The target was the putative Se/S carrier protein-like domain-containing protein from Thermodesulfatator.

Target sequence, possibly a single domain: MKVILLFPSIHYVLKAEKILKKEGVNLDLVPVPKEISSDCGMALEIKKDDLPLALKTLASKNLKPSSCQEKTPQGYQEVIL

Starting antibody Fv, with heavy (HC) and light (LC) chains each numbered sequentially: VH: EVQLVESGGVLVKPGGSLKLSCAASGFDLNDYFISWVRQTPEKRLEWVATIFARVNVTYYTDDVKGRFTVSRDNARNNLFLQMSHLRSEDTGIYYCSRATDELALDFWGRGTTLTVSS VL: DIQMTQSPTSLSVSVGETVTITCRISENTENFLAWYQQKEGKSPQLLVYAASNLEDGVPSRFSGSGSGTQYSLKINSLQSEDFGNYYCQHYLNFPATFGGGTKVEIK

In silico complex, binder last:
């Protein structure tokens, strides 16, 4: 089970990556899926089970995703934060 | 120890094609955003393209979409700018440059000169 | 695309004078703005990143300031080696466009 964390700009994606890696969260930088946005961009992919720790860690640094999307068989669905 | 060396700039007629090279040493191209920036004869700087190879994302200025393609040769730590349908407005000095973690361009090559003229 | 207006287009100044170059931008760039210096016959070199951070090796007579949609590069007590062209660039997003440049030349 994977979730995609979206941010307002590439800068926030890169900052969030550094913060989460330092906390030991396994993550991947990925292109934003075309189903979510037609604009080119980057996002973070993590395991869904890591989402509570990821959100807590980012919040401690005054960051939050602009949206969180779950991969489902029907496509991407927003996760209520 | 960090070096970026551009090459391949020549005189080309309008409508022609050309491939520019950017050879990197002292760092792995895959770990950085690498940009192509050109300087016009009027000394304006124009951002052309940026690649982040680790994520396989490439960004292009609208002016060059469909005409220019960035590619790479991982074995040689090289980037390429493949250009087609060249116009006189493409004339300039082409730089490859490396971005910092902040995405400012902290290291620039020496440039290679492309002239598009009849 | 974010539009960048750099002023002045050129300056004619003497050694020892203080110079201010301004970059006005069509959107808030969140301080993702850089300044570059290009001396004749050379490649651009980064002076300032993130609006106000001096790149290593840049003399302290250079300073960057501003926020939102207006940023400035200041050269205190200009030296003979400071003549050349200066460019701002935003890198909030792509396209990461440049200002039109400012030529700083000796009076």
């Amino acid at each position: 089970m994977k979730v995609i964390l979206l941010f307002p700009s590439i800068h926030y994606v890169l900052k969030a990556e550094k913060i989460l890696k330092k906390e030991g969260v396994n993550l991947d930088l990925v292109p934003v899926p075309k189903e979510i946005s037609s604009d080119c961009g980057m996002a973070l992919e993590i395991k869904k089970d890591d989402l509570p720790l990821a959100l807590k860690t980012l919040a401690s640094k005054n960051l939050k995703p602009s949206s969180c999307q779950e991969k489902t068989p029907q496509g991407y669905q927003e996760v209520i934060l | 120890e960090v070096q970026l060396v551009e090459s391949g700039g020549v005189l080309v007629k309008p409508g022609g094609s050309l491939k520019l090279s950017c050879a990197a040493s002292g760092f792995d191209l895959n770990d950085y955003f690498i940009s192509w920036v050109r300087q016009t004869p009027e000394k304006r700087l124009e951002w052309v393209a940026t690649i982040f190879a680790r994520v396989n994302v490439t960004y292009y200025t609208d002016d060059v979409k469909g005409r220019f393609t960035v590619s790479r040769d991982n074995a040689r730590n090289n980037l390429f700018l493949q250009m087609s349908h060249l116009r006189s407005e493409d004339t300039g000095i082409y730089y490859c440059s490396r971005a910092t973690d902040e995405l400012a361009l902290d290291f620039w090559g020496r440039g290679t000169t492309l002239t598009v003229s009849s | 695309d974010i539009q960048m207006t750099q002023s002045p287009t050129s300056l004619s100044v003497s050694v020892g004078e203080t110079v201010t170059i301004t970059c006005r931008i069509s959107e808030n760039t969140e301080n993702f703005l850089a300044w570059y210096q290009q001396k004749e016959g050379k490649s651009p070199q980064l002076l300032v990143y993130a609006a106000s951070n001096l790149e290593d090796g840049v003399p302290s007579r250079f300073s960057g300031s501003g926020s939102g949609t207006q940023y400035s590069l200041k050269i205190n007590s200009l030296q003979s080696e400071d003549f050349g062209n200066y460019y701002c660039q935003h890198y909030l997003n792509f396209p990461a466009t440049f200002g039109g440049g400012t030529k700083v030349e000796i009076k």

All structures and binding effects were predicted by computer, not measured.

The first design was HC Phe52Met + HC Asp101Leu + LC Tyr91Trp. Phe52 lay against target Met42, Asp101 formed a salt bridge with target Lys18, and Tyr91 held target His11 through packing and a backbone hydrogen bond. When these edits went into the binder, predicted affinity fell, and the starting Fv remained the incumbent. Met52 added target Leu29, while Leu101 and Trp91 turned to target Leu14 and Ile10. The new hydrophobic contacts apparently did not repay the polar ones lost.

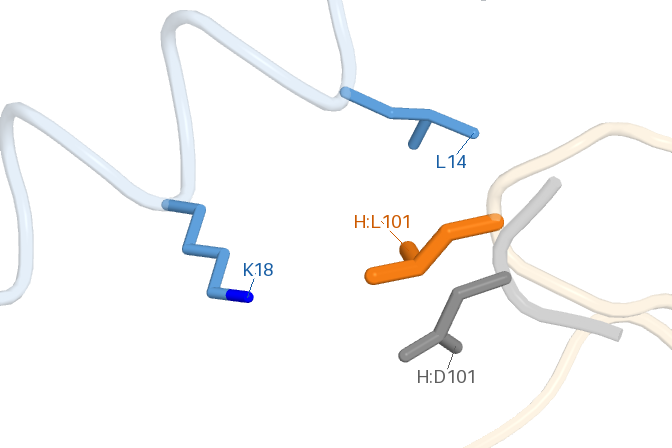
HC Asp101Leu, with the old side chain gray, the new one orange, and target Leu14 and Lys18 blue. Dashes in these pictures mark polar contacts in a single prediction; the description keeps to bonds found in a majority of the models.

The second design was HC Phe33His + LC Glu30Asp. Phe33 sat among target Ile10, Leu14 and Met42, and Glu30 hydrogen-bonded to target Tyr12. Predicted binding went down. Asp30 kept its bond, but His33 reached only Leu14, suggesting that a smaller, polar ring suited this hydrophobic patch poorly.

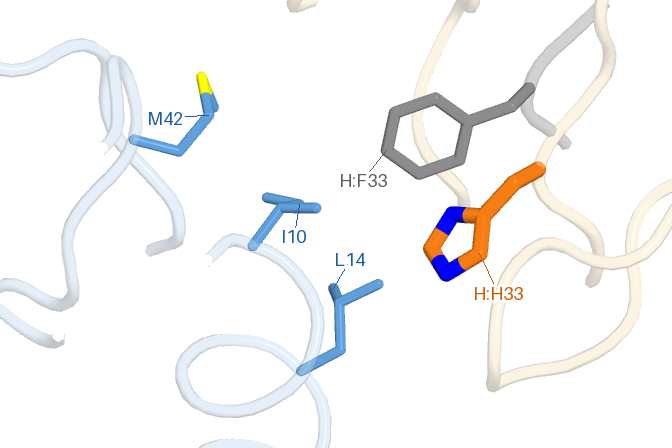
HC Phe33His with target Ile10, Leu14 and Met42.

Next came HC Val57Met + HC Tyr59Leu + LC Tyr91Ser. Val57 touched target Pro31 and Met42, Tyr59 target Cys40, and Tyr91 target His11. Against the incumbent, this variant lost on predicted affinity. Neither new HC residue settled on the target, and Ser91 kept only the backbone hydrogen bond, so reduced packing was the likely cost.

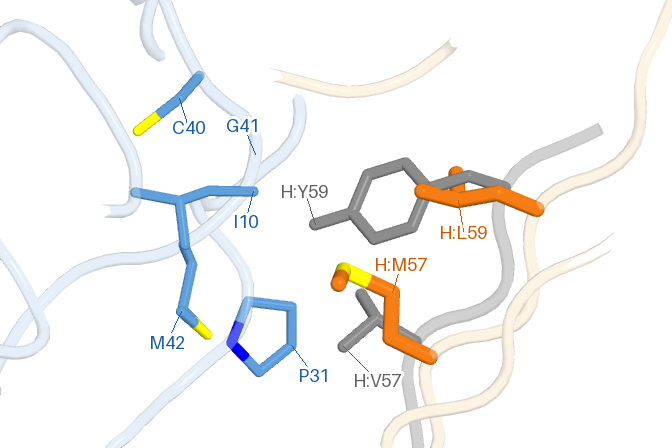
HC Val57Met + HC Tyr59Leu with target Pro31, Cys40 and Met42.

HC Phe52Leu + HC Arg54Asn replaced the ring on target Met42 and an arginine that paired with target Glu17 while lying near the like charge of target Lys21. With these edits, the binder was expected to bind less tightly. Leu52 still met Met42, but Asn54 had no lasting contact and neighboring HC Val55 lost much of its packing. Either loss could have mattered.

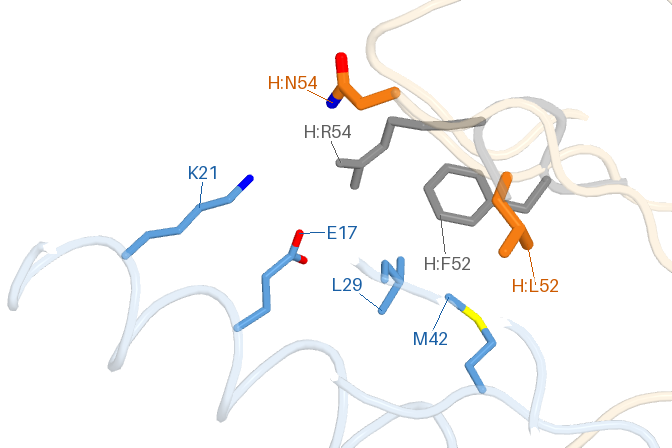
HC Phe52Leu + HC Arg54Asn with target Glu17, Lys21, Leu29 and Met42.

HC Asp101Glu + LC Tyr91Asp changed the partners of target Lys18 and His11, respectively. Once both were introduced, computed affinity fell. The salt bridge and backbone hydrogen bond survived, but the packing at both sites did not, which suggested that the polar links alone were insufficient.

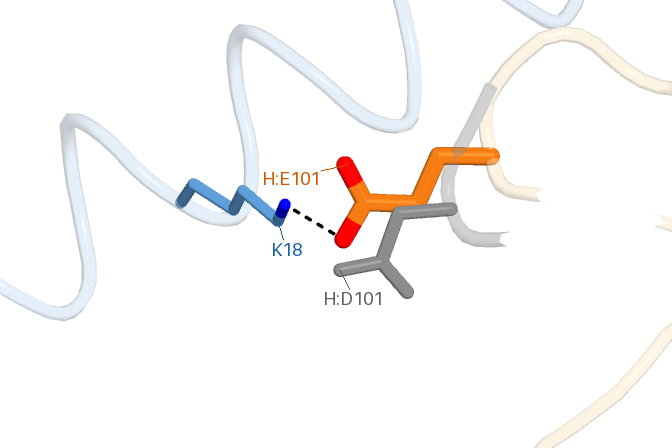
HC Asp101Glu with target Lys18.

The sixth design was HC Arg54Glu + HC Val57Pro + LC Phe94His. Arg54 paired with target Glu17, Val57 covered target Pro31 and Met42, and Phe94 grazed target Ile10. Predicted binding went down sharply. No reliable pose emerged, so the contacts could not be read, though repulsion from Glu17 or a loop distorted by proline was plausible.

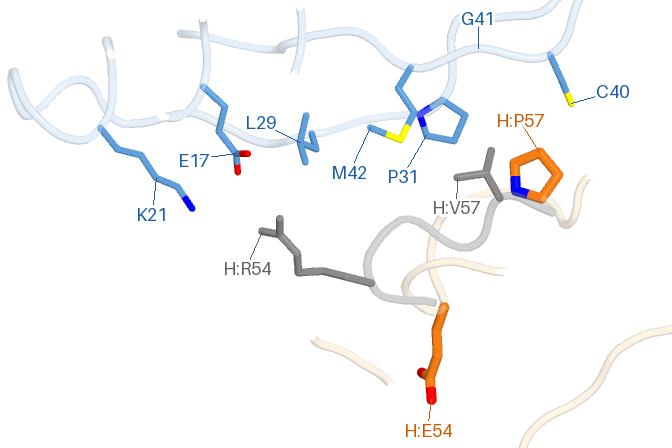
HC Arg54Glu + HC Val57Pro, laid onto the earlier design's pose, with target Glu17, Lys21, Pro31 and Met42.

HC Asp101Ser + LC Phe32Leu replaced the acid facing target Lys18 and a ring resting on target His11. Against the incumbent, the variant lost heavily on predicted affinity. Its placement on the target was too uncertain to supply a structural explanation.

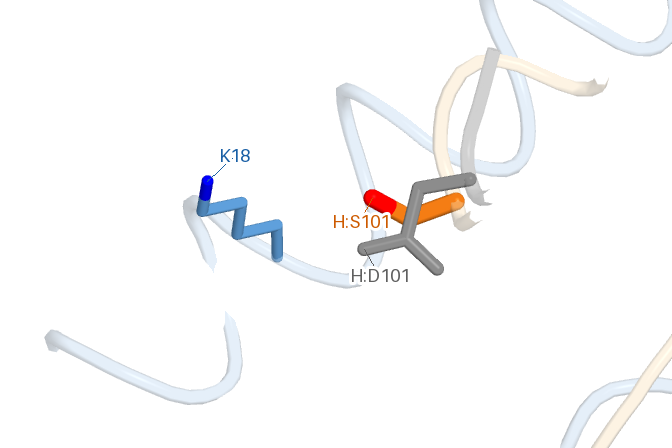
HC Asp101Ser with target Lys18.

LC Phe32Ile + LC Tyr91Thr exchanged the aromatic residues around target His11 for branched ones. The binder was expected to bind less tightly. Ile32 still touched His11, but Thr91 did not hold it and HC Leu103 lost it too. The histidine probably benefited from fuller enclosure.

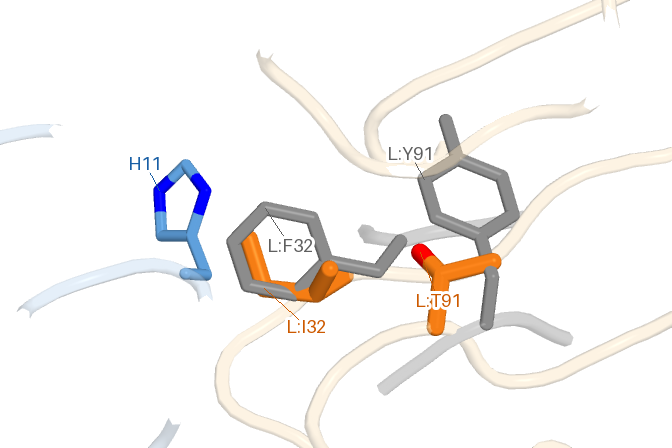
LC Phe32Ile + LC Tyr91Thr with target His11.

The ninth design was HC Ala53Lys + LC Leu92Ser. Ala53 had no consistent contact, and Leu92 only brushed target Ser9 and His11. When these edits went in, predicted affinity rose, and the design became the incumbent. Lys53 lay against target Leu29 and took over the salt bridge to target Glu17 from HC Arg54, while the bridge from HC Asp101 to target Lys18 disappeared. Lysine's hydrocarbon stem and charged tip probably suited the adjacent leucine and glutamate, although a contribution from Ser92, which grazed His11, could not be excluded.

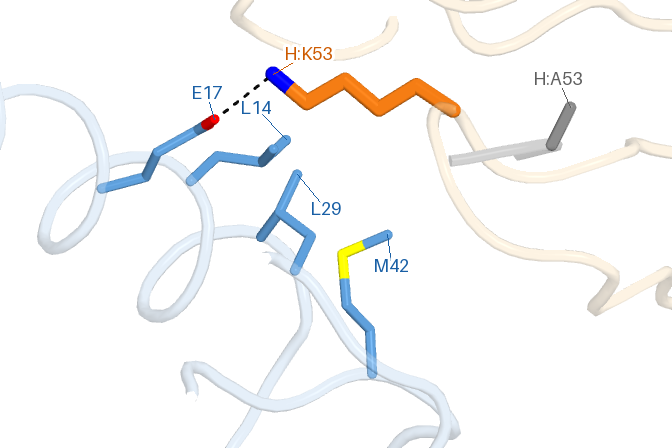
HC Ala53Lys, with the old binder laid onto the new pose, beside target Leu14, Glu17, Leu29 and Met42.

On this background came HC Phe52Leu + LC Phe32Ile. Phe52 now touched target Ile10 and Met42, and Phe32 target His11. Predicted binding went down. Leu52 kept only Met42, and although Ile32 stayed on His11, LC Tyr91 lost its backbone hydrogen bond there. Part of the cost may thus have arisen at unedited neighbors.

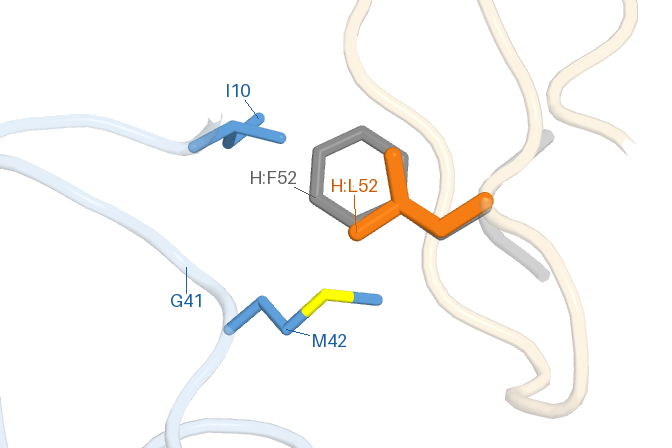
HC Phe52Leu with target Ile10, Gly41 and Met42.

The eleventh design was HC Phe52Ala + HC Glu102Ser + LC Phe32Tyr. Phe52 contacted target Ile10 and Met42, while Glu102 skimmed target His11 and Phe32 rested on it. Against the incumbent, the variant won on predicted affinity, and all three edits were carried forward. Ala52 still reached Met42, and Ser102 and Tyr32 met His11 much as their predecessors had. HC Val57 gained Met42, while HC Tyr59 gained Ile10 and moved its hydrogen bond from the backbone of target Gly41 to that of Cys40. The small alanine may have let its neighbors settle closer, but no edit was tested alone.

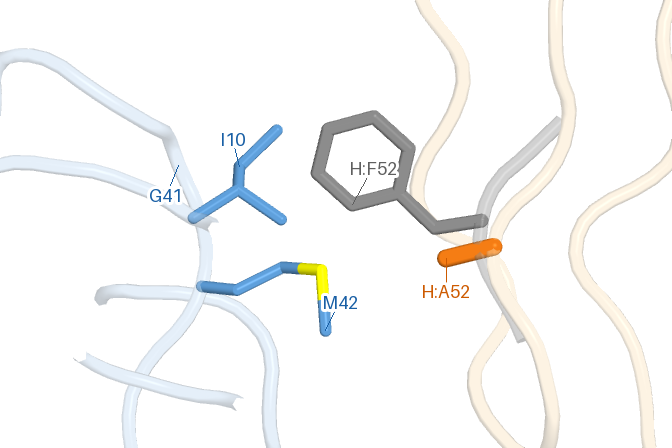
HC Phe52Ala with target Ile10, Gly41 and Met42.

HC Ala52Phe + HC Lys53Ala + LC Tyr32Phe restored three starting residues. Ala52 had touched target Met42, Lys53 target Glu17 and Leu29, and Tyr32 target His11. With these edits, the binder was expected to bind far less tightly. Phe52 covered Leu29 and Met42, and Phe32 kept His11, but Ala53 engaged nothing. The missing salt bridge was the most evident candidate for the loss.

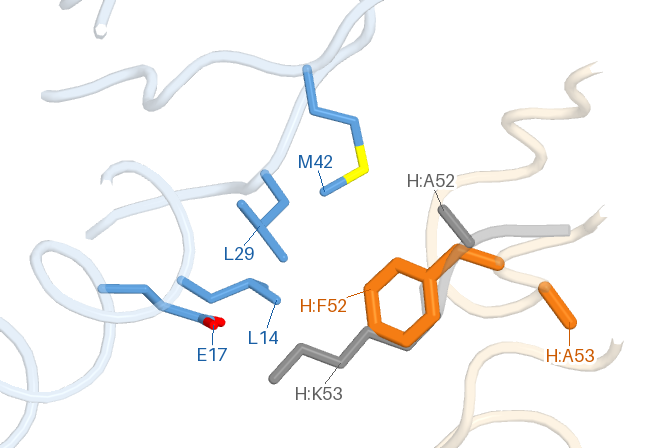
HC Ala52Phe + HC Lys53Ala with target Leu14, Glu17, Leu29 and Met42.

HC Lys53Val + LC Tyr32Phe + LC Ser92Tyr changed the partner of target Glu17 and Leu29, the ring on target His11, and a serine at that histidine's edge. When they were introduced, computed affinity fell steeply. The contacts of LC positions 32 and 92 looked unchanged, but Val53 found no partner and HC Ala52 left target Met42. Valine presumably lacked both the reach and the charge of lysine, though the Tyr32 hydroxyl had also been removed again.

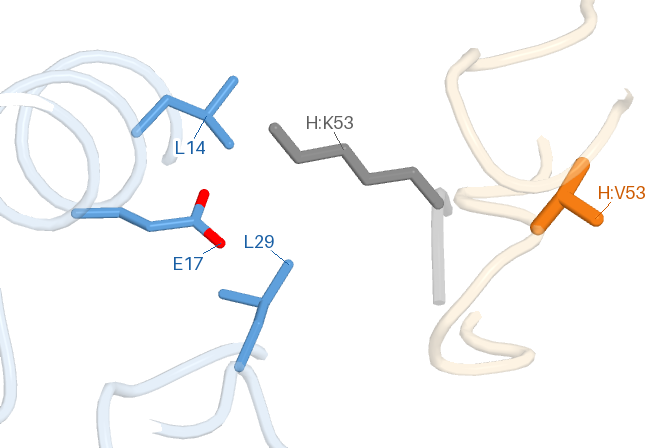
HC Lys53Val with target Leu14, Glu17 and Leu29.

Next was HC Val57Phe + HC Tyr59Val. Val57 lay on target Pro31 and Met42, while Tyr59 touched target Ile10 and bonded to the backbone of target Cys40. Predicted binding dropped greatly. The pose shifted, Phe57 traded Pro31 for target Gly41, and Val59 made no stable contact. Added bulk at 57 apparently could not replace the tyrosine's reach and hydrogen bond.

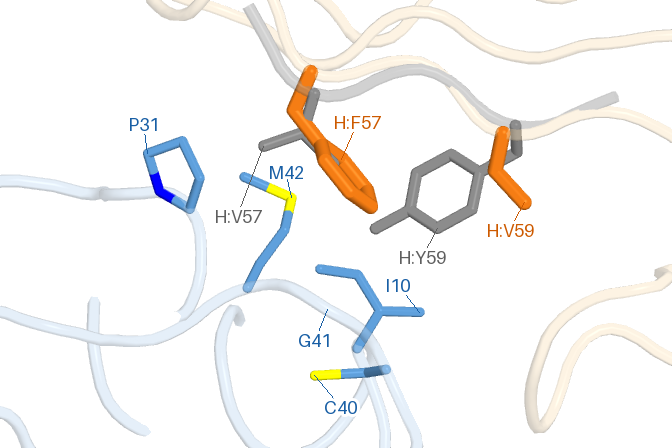
HC Val57Phe + HC Tyr59Val with target Ile10, Pro31, Cys40, Gly41 and Met42.

In HC Ser102Phe + LC Phe94Ala, the serine had only grazed target His11, whereas Phe94 by now rested against target Ile10. The variant lost to the incumbent on predicted affinity. Phe102 remained marginal and Ala94 fell short of Ile10, so the design seemed to give up a useful ring for an idle one.

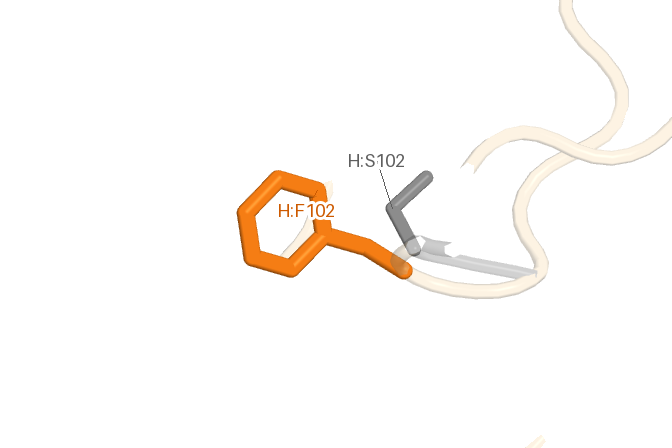
HC Ser102Phe, with no target residue near enough to be drawn.

The sixteenth design was HC Phe33Met + HC Ala52Ile + HC Lys53Tyr. Phe33 spanned target Ile10, Leu14 and Met42, Ala52 shared Met42, and Lys53 engaged target Glu17 and Leu29. The binder was expected to bind much less tightly. Without a trustworthy pose, the effects of changed shape and lost charge could not be traced.

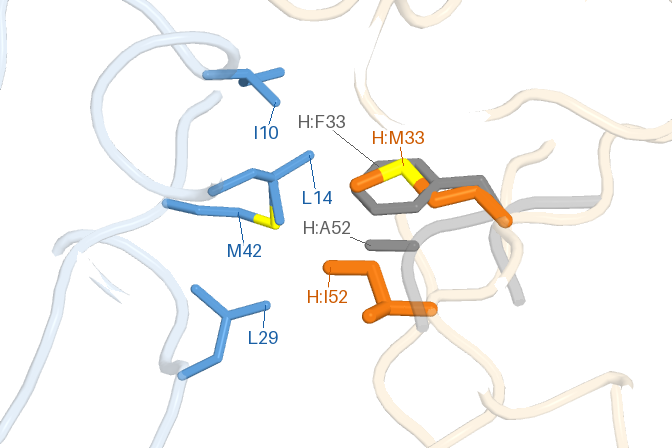
HC Phe33Met + HC Ala52Ile with target Ile10, Leu14, Leu29 and Met42.

Then came HC Arg54Tyr + HC Tyr59Ala + HC Asp101Trp. Arg54 and Asp101 sat near like charges, target Lys21 and Glu17 respectively, and Tyr59 linked target Ile10 and Cys40. When the edits went in, predicted affinity fell sharply. Tyr54 met target Leu29, but Trp101 only brushed target Leu14 and Lys18, Ala59 was disengaged, and LC Phe94 lost Ile10. Losses around position 59 probably outweighed any relief of repulsion.

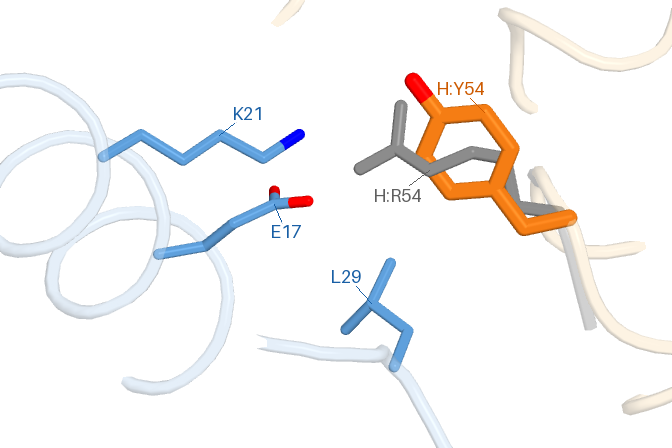
HC Arg54Tyr with target Glu17, Lys21 and Leu29.

The eighteenth design was HC Val57Trp + HC Tyr59Ile + LC Tyr32Asn. Val57 contacted target Pro31 and Met42, Tyr59 target Ile10 and Cys40, and Tyr32 target His11. Predicted binding went far down. Trp57 extended onto target Cys40 and Gly41, and Asn32 added a hydrogen bond to His11. However, Ile59 scarcely reached Cys40, HC Phe33 left Met42 for target Leu29, and HC Val55 lost target Leu29 and Val30. The new contacts seemed to come at the expense of a better fit.

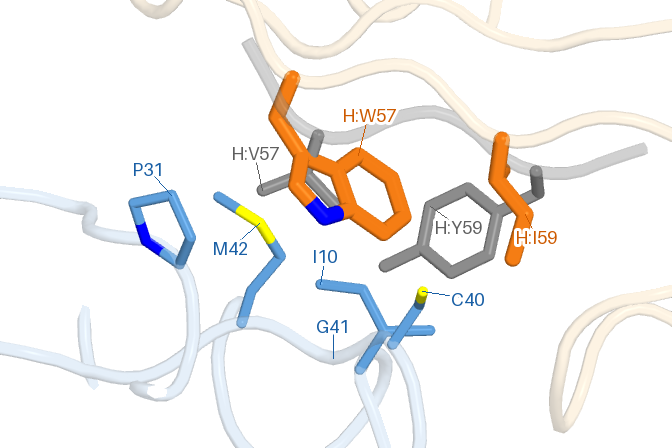
HC Val57Trp + HC Tyr59Ile with target Ile10, Pro31, Cys40, Gly41 and Met42.

The best design overall was the eleventh, carrying HC Phe52Ala + HC Ala53Lys + HC Glu102Ser + LC Phe32Tyr + LC Leu92Ser. Its interface was modelled with confidence, and it was predicted to bind far better than the starting Fv.

Final sequence: VH: EVQLVESGGVLVKPGGSLKLSCAASGFDLNDYFISWVRQTPEKRLEWVATIAKRVNVTYYTDDVKGRFTVSRDNARNNLFLQMSHLRSEDTGIYYCSRATDSLALDFWGRGTTLTVSS VL: DIQMTQSPTSLSVSVGETVTITCRISENTENYLAWYQQKEGKSPQLLVYAASNLEDGVPSRFSGSGSGTQYSLKINSLQSEDFGNYYCQHYSNFPATFGGGTKVEIK

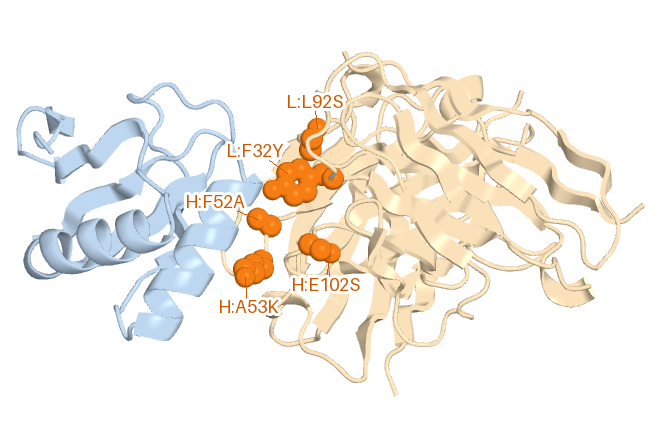
The whole final complex, with the target pale blue, the binder pale orange, and side chains that differ from the start as orange spheres.

Taken together, the predictions favored close hydrophobic cover of target Ile10, Leu14 and Met42, shared among HC Phe33, HC Leu103 and LC Phe94. They favored compact side chains at HC 52, 55 and 57 against target Met42 and the strand from Leu29 to Pro31. The preferred residue at HC 53 was a long, positive lysine that reached both target Glu17 and Leu29, and at HC 59 a tyrosine that joined packing on target Ile10 to a hydrogen bond with the target backbone. Around target His11, they favored tyrosines at LC 32 and 91.

The predictions argued against removing HC Lys53, shortening HC Tyr59, enlarging HC Val57, or trading the interface's aromatic rings for smaller side chains. Because every design combined edits, each of these preferences remained an inference.